# Shaping a nanobody against a SnoaL-like enzyme

A tryptophan on a helix, with phenylalanines and charged residues nearby, marks this site on the target, a putative SnoaL-like aldol condensation-catalyzing enzyme from Streptosporangium saharense. The structures and outcomes here are computed rather than measured, so read every binding effect as a prediction.

Target sequence: MTSKREKNRKLVEDFYRMAFQENRHEEAIRTYAGPKYVQHNPFVPDGAEGFVKFFAEWQENKSPHFRQDILRVVADEEYVAVHAHMQFGPDKPSTVLVDIFRIEDDRIVEHWDVYREVPDPATVPHSNGVL

Starting nanobody: EVQLVESGGGLVQPGGSLRLSCAASGFPFSRYVMSWVRQAPGKGLEWVAVISQNGDRTDYVDSVKGRFTISRDNAKKSLYLQMNSLRAEDTAVYYCARVLGGDMFARHGGFIVRGQGTLVTVSS

Backbone model:
């Protein structure tokens, strides 16, 4: 027996893995998004078609070393937040992000994100890391 | 088709200036963060400068700060790089690039290069 939180968490984890770890962007959005997919990232066009267009270009141009690893997932009955780490290669700065998804009728219908470049560790005033 | 055509390179003495231009077509230019990148002989691509969609945010690799100025004209679908106080280490082929995502991703190599570039040679 699966709670709504557990269903939402699994839904978004499956979407995220397919889209951003397996690089199956179009399949992921068409499988998991609802009738609308409302986008709040300022660089990605709206809707499932905007997602597909953006990530098709991303896929053609991304570093062969690119990785996007899930660090933490937090879910409630309507939202799932994914804390993740994007890496672009051994000599490139990496990025920490949080993607927030809204779930409606067991489908992903809305997305927000925030991100921050991971700084040079020497500039951080503690030894705990920043991930 | 995304097309980016660079011009304005040439041979210049150290301390000199050049202004690079990039003509963009095949995409809604004003909706994209844009960047200049360069490739020195025998080296990989290096990010040089980035500019936001409306031009209100700019950033530069440390080695060119205070010497180079990136700008854009969205009505003309054009990107520019004013290069002052040129040094031998600035010798490279310069490319106009469309950034994938936000302006910080230019530093990560998240950009599309399409043109032939324009050669800048700084030699005494």
């Amino acid at each position: 027996m699966t709670s709504k939180r557990e269903k939402n968490r699994k839904l978004v984890e499956d979407f995220y893995r397919m889209a951003f770890q397996e690089n199956r962007h179009e399949e992921a959005i068409r499988t998991y998004a609802g009738p609308k997919y409302v986008q709040h990232n300022p660089f990605v066009p709206d809707g499932a078609e905007g997602f597909v267009k953006f990530f098709a270009e991303w896929q053609e141009n991304k570093s062969p070393h690119f990785r996007q690893d899930i660090l933490r997932v937090v879910a409630d009955e309507e939202y799932v937040a994914v804390h993740a780490h994007m890496q672009f290669g051994p000599d490139k700065p990496s990025t920490v992000l949080v993607d927030i998804f809204r779930i409606e009728d067991d489908r992903i219908v809305e997305h927000w994100d925030v991100y921050r470049e991971v700084p040079d560790p020497a500039t951080v005033p503690h030894s705990n890391g920043v991930l | 088709e995304v097309q980016l055509v660079e011009s304005g390179g040439g041979l210049v003495q150290p301390g000199g200036s050049l202004r690079l231009s990039c003509a963009a077509s095949g995409f809604p230019f004003s909706r994209y963060v844009m960047s200049w990148v360069r490739q020195a002989p025998g080296k990989g691509l290096e990010w040089v400068a980035v500019i936001s969609q409306n031009g209100d945010r700019t950033d530069y690799v440390d080695s060119v700060k205070g010497r180079f100025t990136i700008s854009r004209d969205n009505a003309k679908k054009s990107l520019y790089l004013q290069m002052n106080s040129l040094r031998a280490e600035d010798t490279a082929v310069y490319y106009c690039a469309r950034v994938l995502g936000g302006d910080m991703f230019a530093r990560h190599g998240g950009f599309i290069v399409r043109g032939q570039g324009t050669l800048v040679t700084v030699s005494s």

Numbering runs sequentially along each chain. Each variant edits the current lead, initially the starting nanobody, and edits lie in its CDR3 loop unless noted.

## F105W and H108W

Do F105W and H108W strengthen the binder's hold on the target?

Prediction: No, binding stays roughly where it was, and the starting design remains the current lead.

Binder F105 lies against target M86, F88 and Y115, whereas W105 meets target F54. Binder W108 covers those first three residues and keeps the histidine's hydrogen bonds to target T95 and E117. The larger rings seem mainly to redistribute contacts.

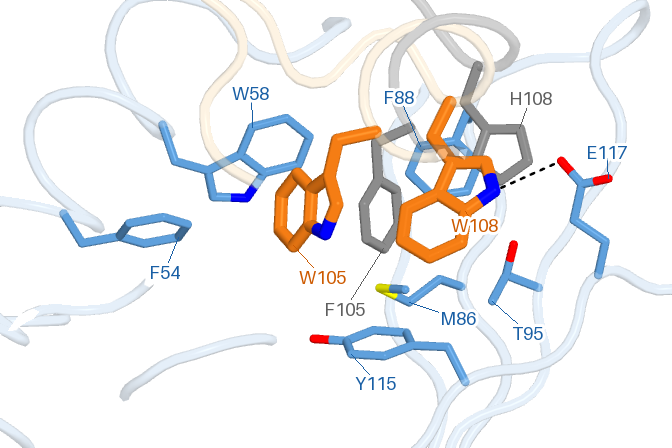
F105W and H108W near target F54, M86 and F88, with old side chains gray, new ones orange and target residues blue. The close-ups each come from a single predicted structure, whose polar contacts are dashed; the text counts only contacts that most of the models share.

## G101L and M104I

Does the G101L, M104I variant weaken or strengthen association?

Prediction: It weakens it greatly and is dropped.

Binder G101 grazes target F43 and F54, while binder M104 rests on target Y115 and E117. The variant cannot be placed reliably. Lost glycine flexibility or a branched replacement for methionine could be responsible.

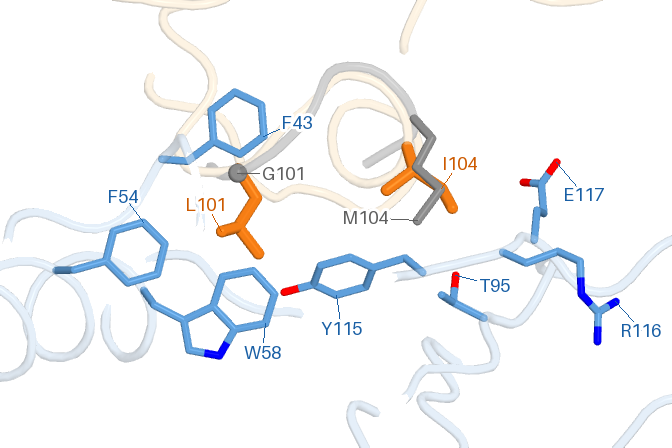
G101L and M104I near target F43, F54, Y115 and E117.

## L100D, F105Y and F111Y

Does the L100D, F105Y, F111Y variant gain or lose affinity against the current lead?

Prediction: It loses affinity and is set aside.

Beforehand, binder L100 contacts target E57, W58 and N61, F105 occupies the target's M86 and F88 patch, and F111 brushes target N61. The new arrangement is uncertain, but aspartate beside target E57 would plausibly replace packing with repulsion.

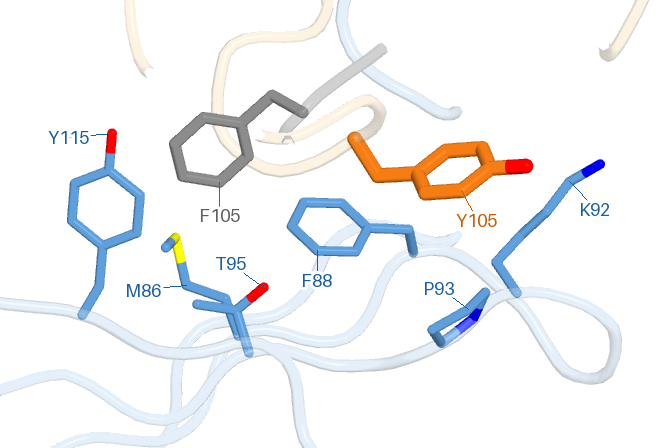
F105Y near target M86, F88 and Y115.

## L100N, F105D and R107K

Which word describes the binding consequence of L100N, F105D and R107K?

Prediction: Decline, a large one, so the current lead stands.

No dependable pose emerges. Binder L100 and F105 both turn polar, probably a poor match for target W58 and F88. Binder R107 has a salt bridge to target E117 that lysine may not preserve.

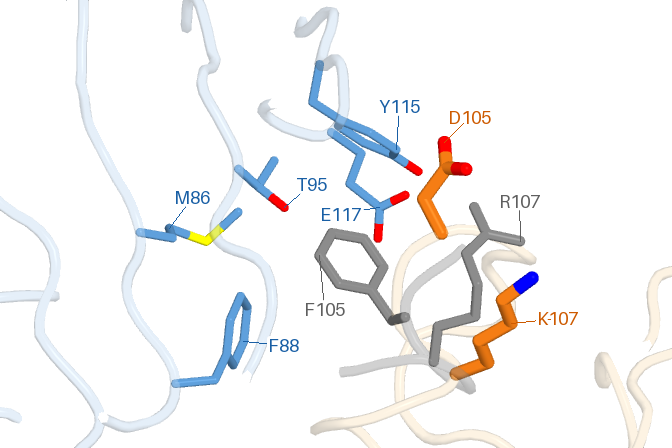
F105D and R107K laid onto the earlier pose, near target F88, Y115 and E117.

## R98K and I112V

How do R98K and I112V alter recognition of the target?

Prediction: Recognition improves, and this variant becomes the current lead.

Binder K98 keeps the salt bridge to target E57, and V112 still touches target E57 and N61. Binder M104 adds contact with target T95. Such similar contacts do not clearly explain the gain.

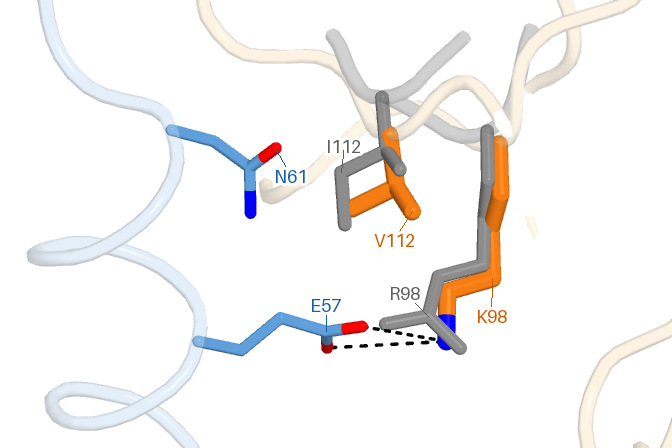
R98K and I112V near target E57 and N61.

## G102M and M104A

Do G102M and M104A strengthen the binder's grip?

Prediction: No, binding gets much weaker, and the variant is dropped.

Binder G102 skims target F43 and Y115, and M104 covers target T95, Y115 and E117. The variant finds no convincing placement. Alanine may give up that coverage, while the added methionine may crowd this loop arrangement.

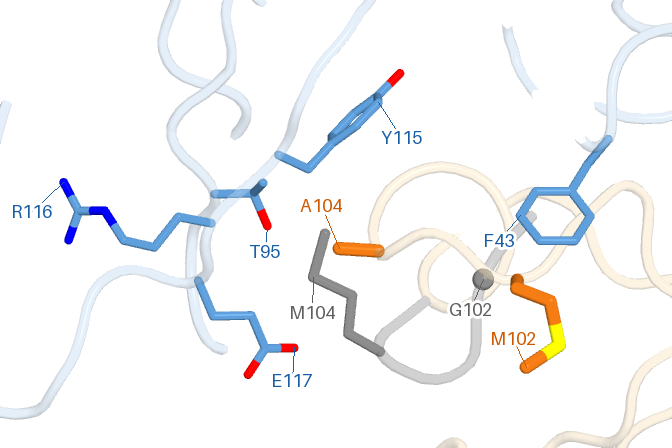
G102M and M104A near target F43, T95 and Y115.

## D103G and M104A

Does the D103G, M104A variant weaken or strengthen association?

Prediction: It weakens it sharply, leaving the current lead in place.

Binder D103 has no steady target partner, so losing M104's contacts is the simplest guess. Without a reliable pose, however, loosening of the loop by glycine is also possible.

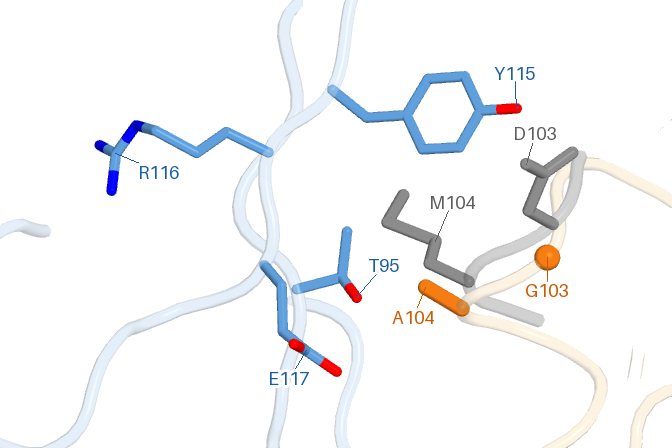
D103G and M104A near target T95, Y115 and E117.

## G102M, D103G and M104A

Does combining G102M, D103G and M104A gain or lose affinity?

Prediction: It loses a great deal of affinity and is set aside.

The binder's placement is again unresolved. In this background, a new glycine at 103 apparently cannot compensate for changing both its neighbours.

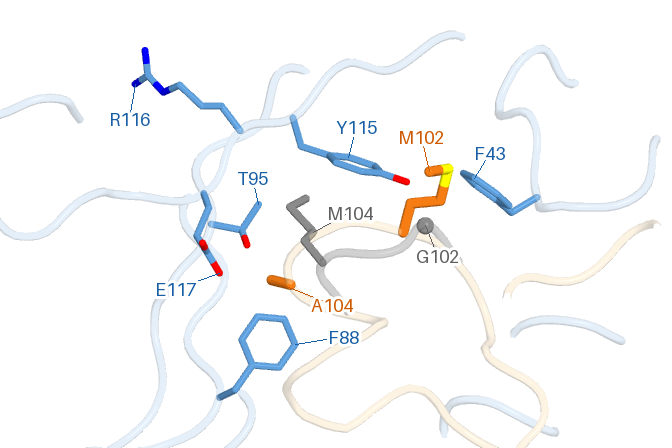
G102M and M104A laid onto the earlier pose, near target F43, Y115 and E117.

## F105M, H108M and F111S

What do F105M, H108M and F111S mean for binding?

Prediction: Improvement. All three edits carry forward.

Binder M105 keeps target M86 and F88 but leaves Y115. Binder M108 gives up hydrogen bonds to target P93 and E117 and lies along target F88 and P93 through T95. Where F111 only brushes target N61, S111 hydrogen-bonds to the backbone of target W58 and K62. The backbone of binder framework residue L45 also bonds to target K92. Both flexible packing and the new bonds may contribute.

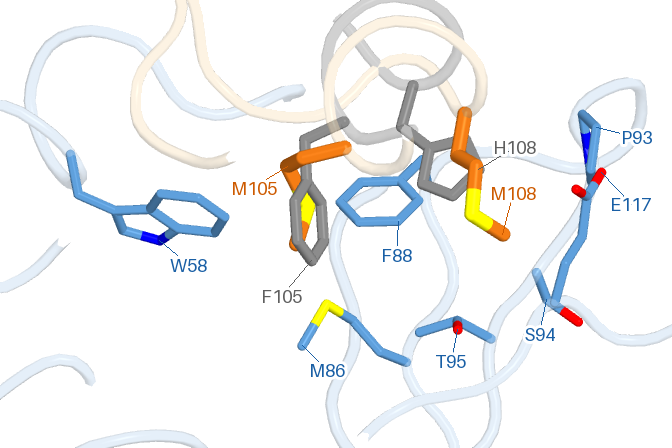
F105M and H108M near target M86, F88 and P93.

## V99A and S111F

How do V99A and S111F change recognition?

Prediction: Recognition improves, and both edits are kept.

Binder position 99 has no lasting target contact before or after. F111 trades serine's hydrogen bonds for a backbone bond to target N61, which binder G109 also bonds to. Binder framework residue R114 gains a salt bridge with target E60. The benefit may come from how the loop settles.

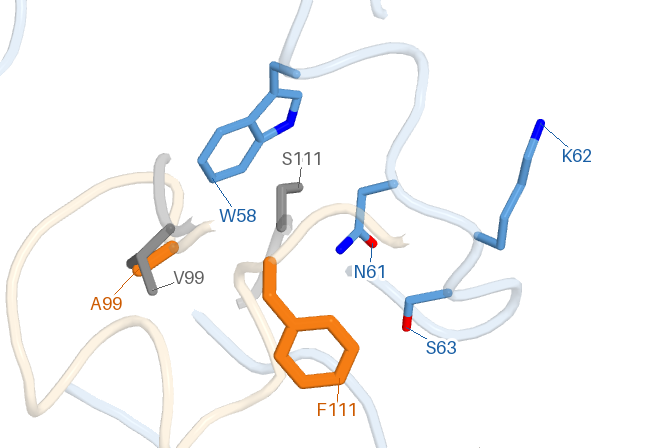
V99A and S111F with target W58, N61 and K62.

## G102M and M108H

Do G102M and M108H strengthen the binder's hold?

Prediction: Yes, binding strengthens, giving a new current lead.

The pose shifts. Binder M102 presses on target F43, which glycine only skims, and CDR1 residue V33 joins it. Binder H108 meets target F88 and K92, a smaller footprint than methionine's, and binder L45 and G109 lose their hydrogen bonds. Covering the exposed aromatic ring may outweigh these losses, although the earlier G102M variants, all carrying M104A, fare badly.

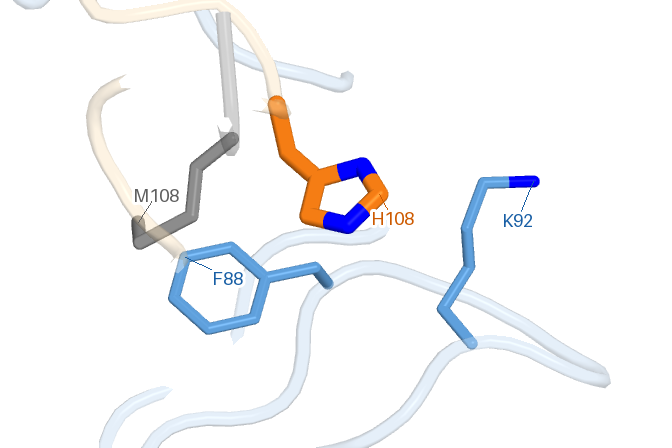
M108H near target F88 and K92, with the old binder laid onto the new pose.

## K98R, G101R and D103I

Does the K98R, G101R, D103I variant weaken or strengthen association?

Prediction: It weakens it severely and is discarded.

In the current lead, K98 pairs with target E57, G101 grazes target F43, and D103 touches target Y115. No trustworthy pose follows the edits. The starting design accommodates R98, so suspicion falls more on a bulky charge at 101 or on isoleucine at 103.

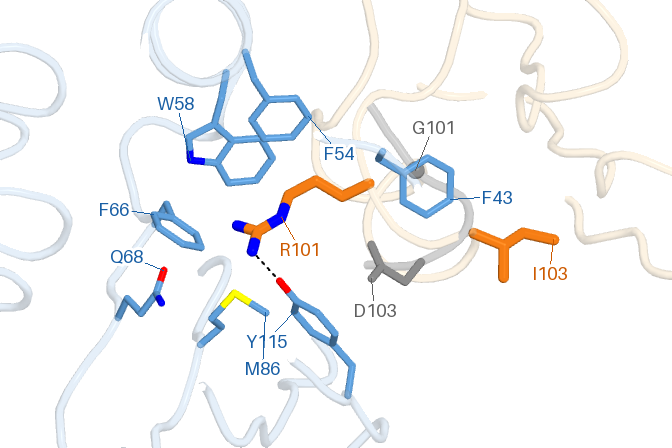
G101R and D103I near target F43, F54 and Y115.

## D103G, M104A and R107K

Does the D103G, M104A, R107K variant gain or lose affinity?

Prediction: It gains affinity and becomes the current lead.

Binder G103 leaves target Y115, A104 keeps target F88 but loses P93 and E117, and K107 lacks arginine's salt bridge to target E117. These lost contacts do not explain the gain. Binder M102, G103 and A104, so damaging together earlier, now coexist, perhaps because the shifted pose depends less on M104.

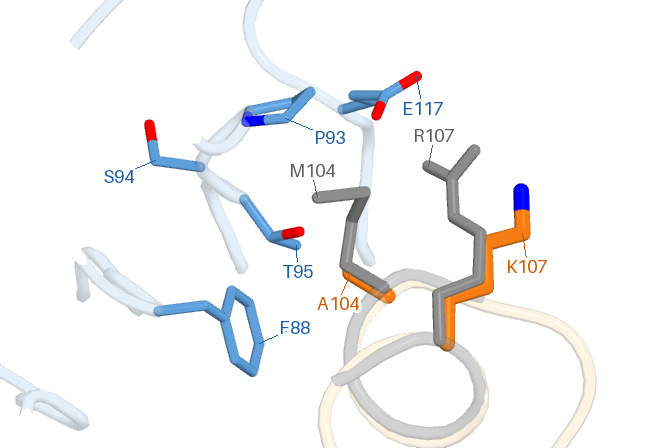
M104A and R107K near target F88, P93 and E117.

## L100V, G101I and H108Y

Which word sums up the binding effect of L100V, G101I and H108Y?

Prediction: Decline, and a steep one. The current lead stays.

Binder V100 retains target F54 but loses E57 and W58, and binder M105 loses target F54. I101 now leans on target F43, and Y108 adds target P93. These additions apparently cannot offset reduced coverage of the helix or lost glycine flexibility.

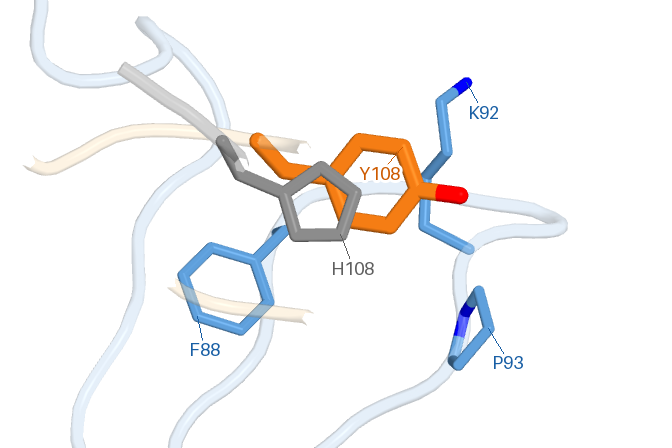
H108Y near target F88, K92 and P93.

## Y32S, L100P and G101E

How do Y32S, L100P and G101E alter recognition?

Prediction: Recognition worsens greatly, and the edits are dropped.

Binder Y32, in CDR1, only brushes target P45, whereas L100 spans target F54, E57 and W58. The variant's placement is uncertain. Proline may distort the loop, and glutamate at 101 would bring charge toward target F43.

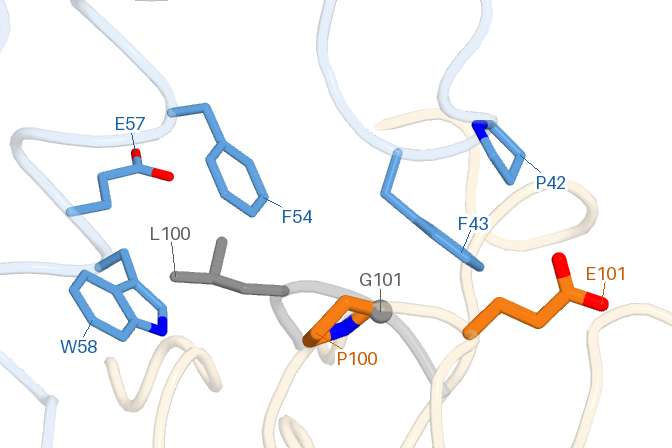
L100P and G101E near target F43, F54, E57 and W58.

## What this target wants

The best design overall is the variant made by D103G, M104A and R107K, predicted to bind far better than the start. Its net edits are R98K, V99A, G102M, D103G, M104A, F105M, R107K and I112V.

Final sequence: EVQLVESGGGLVQPGGSLRLSCAASGFPFSRYVMSWVRQAPGKGLEWVAVISQNGDRTDYVDSVKGRFTISRDNAKKSLYLQMNSLRAEDTAVYYCAKALGMGAMAKHGGFVVRGQGTLVTVSS

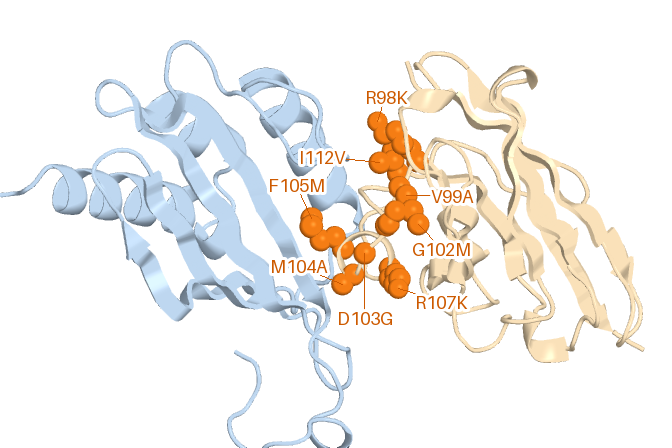
The final complex, with the target pale blue, the binder pale orange and side chains that differ from the start as orange spheres.

The predictions favor nonpolar side chains over the target's aromatic surface: binder L100 and M105 on target F54 and W58, with M105 also reaching target M86 and F88, and binder V33 and M102 on target F43. Binder A104 and H108 help cover target F88. Around these, they favor positive binder residues at 98 and 114, facing target E57 and E60, and a backbone hydrogen bond from binder F111 to target N61.

They disfavor replacing binder L100 or G101: every such variant ranks lower, though always with other edits present. Shrinking binder M104 is favored only in the later background, after the pose shifts, so judge each edit within the loop that carries it.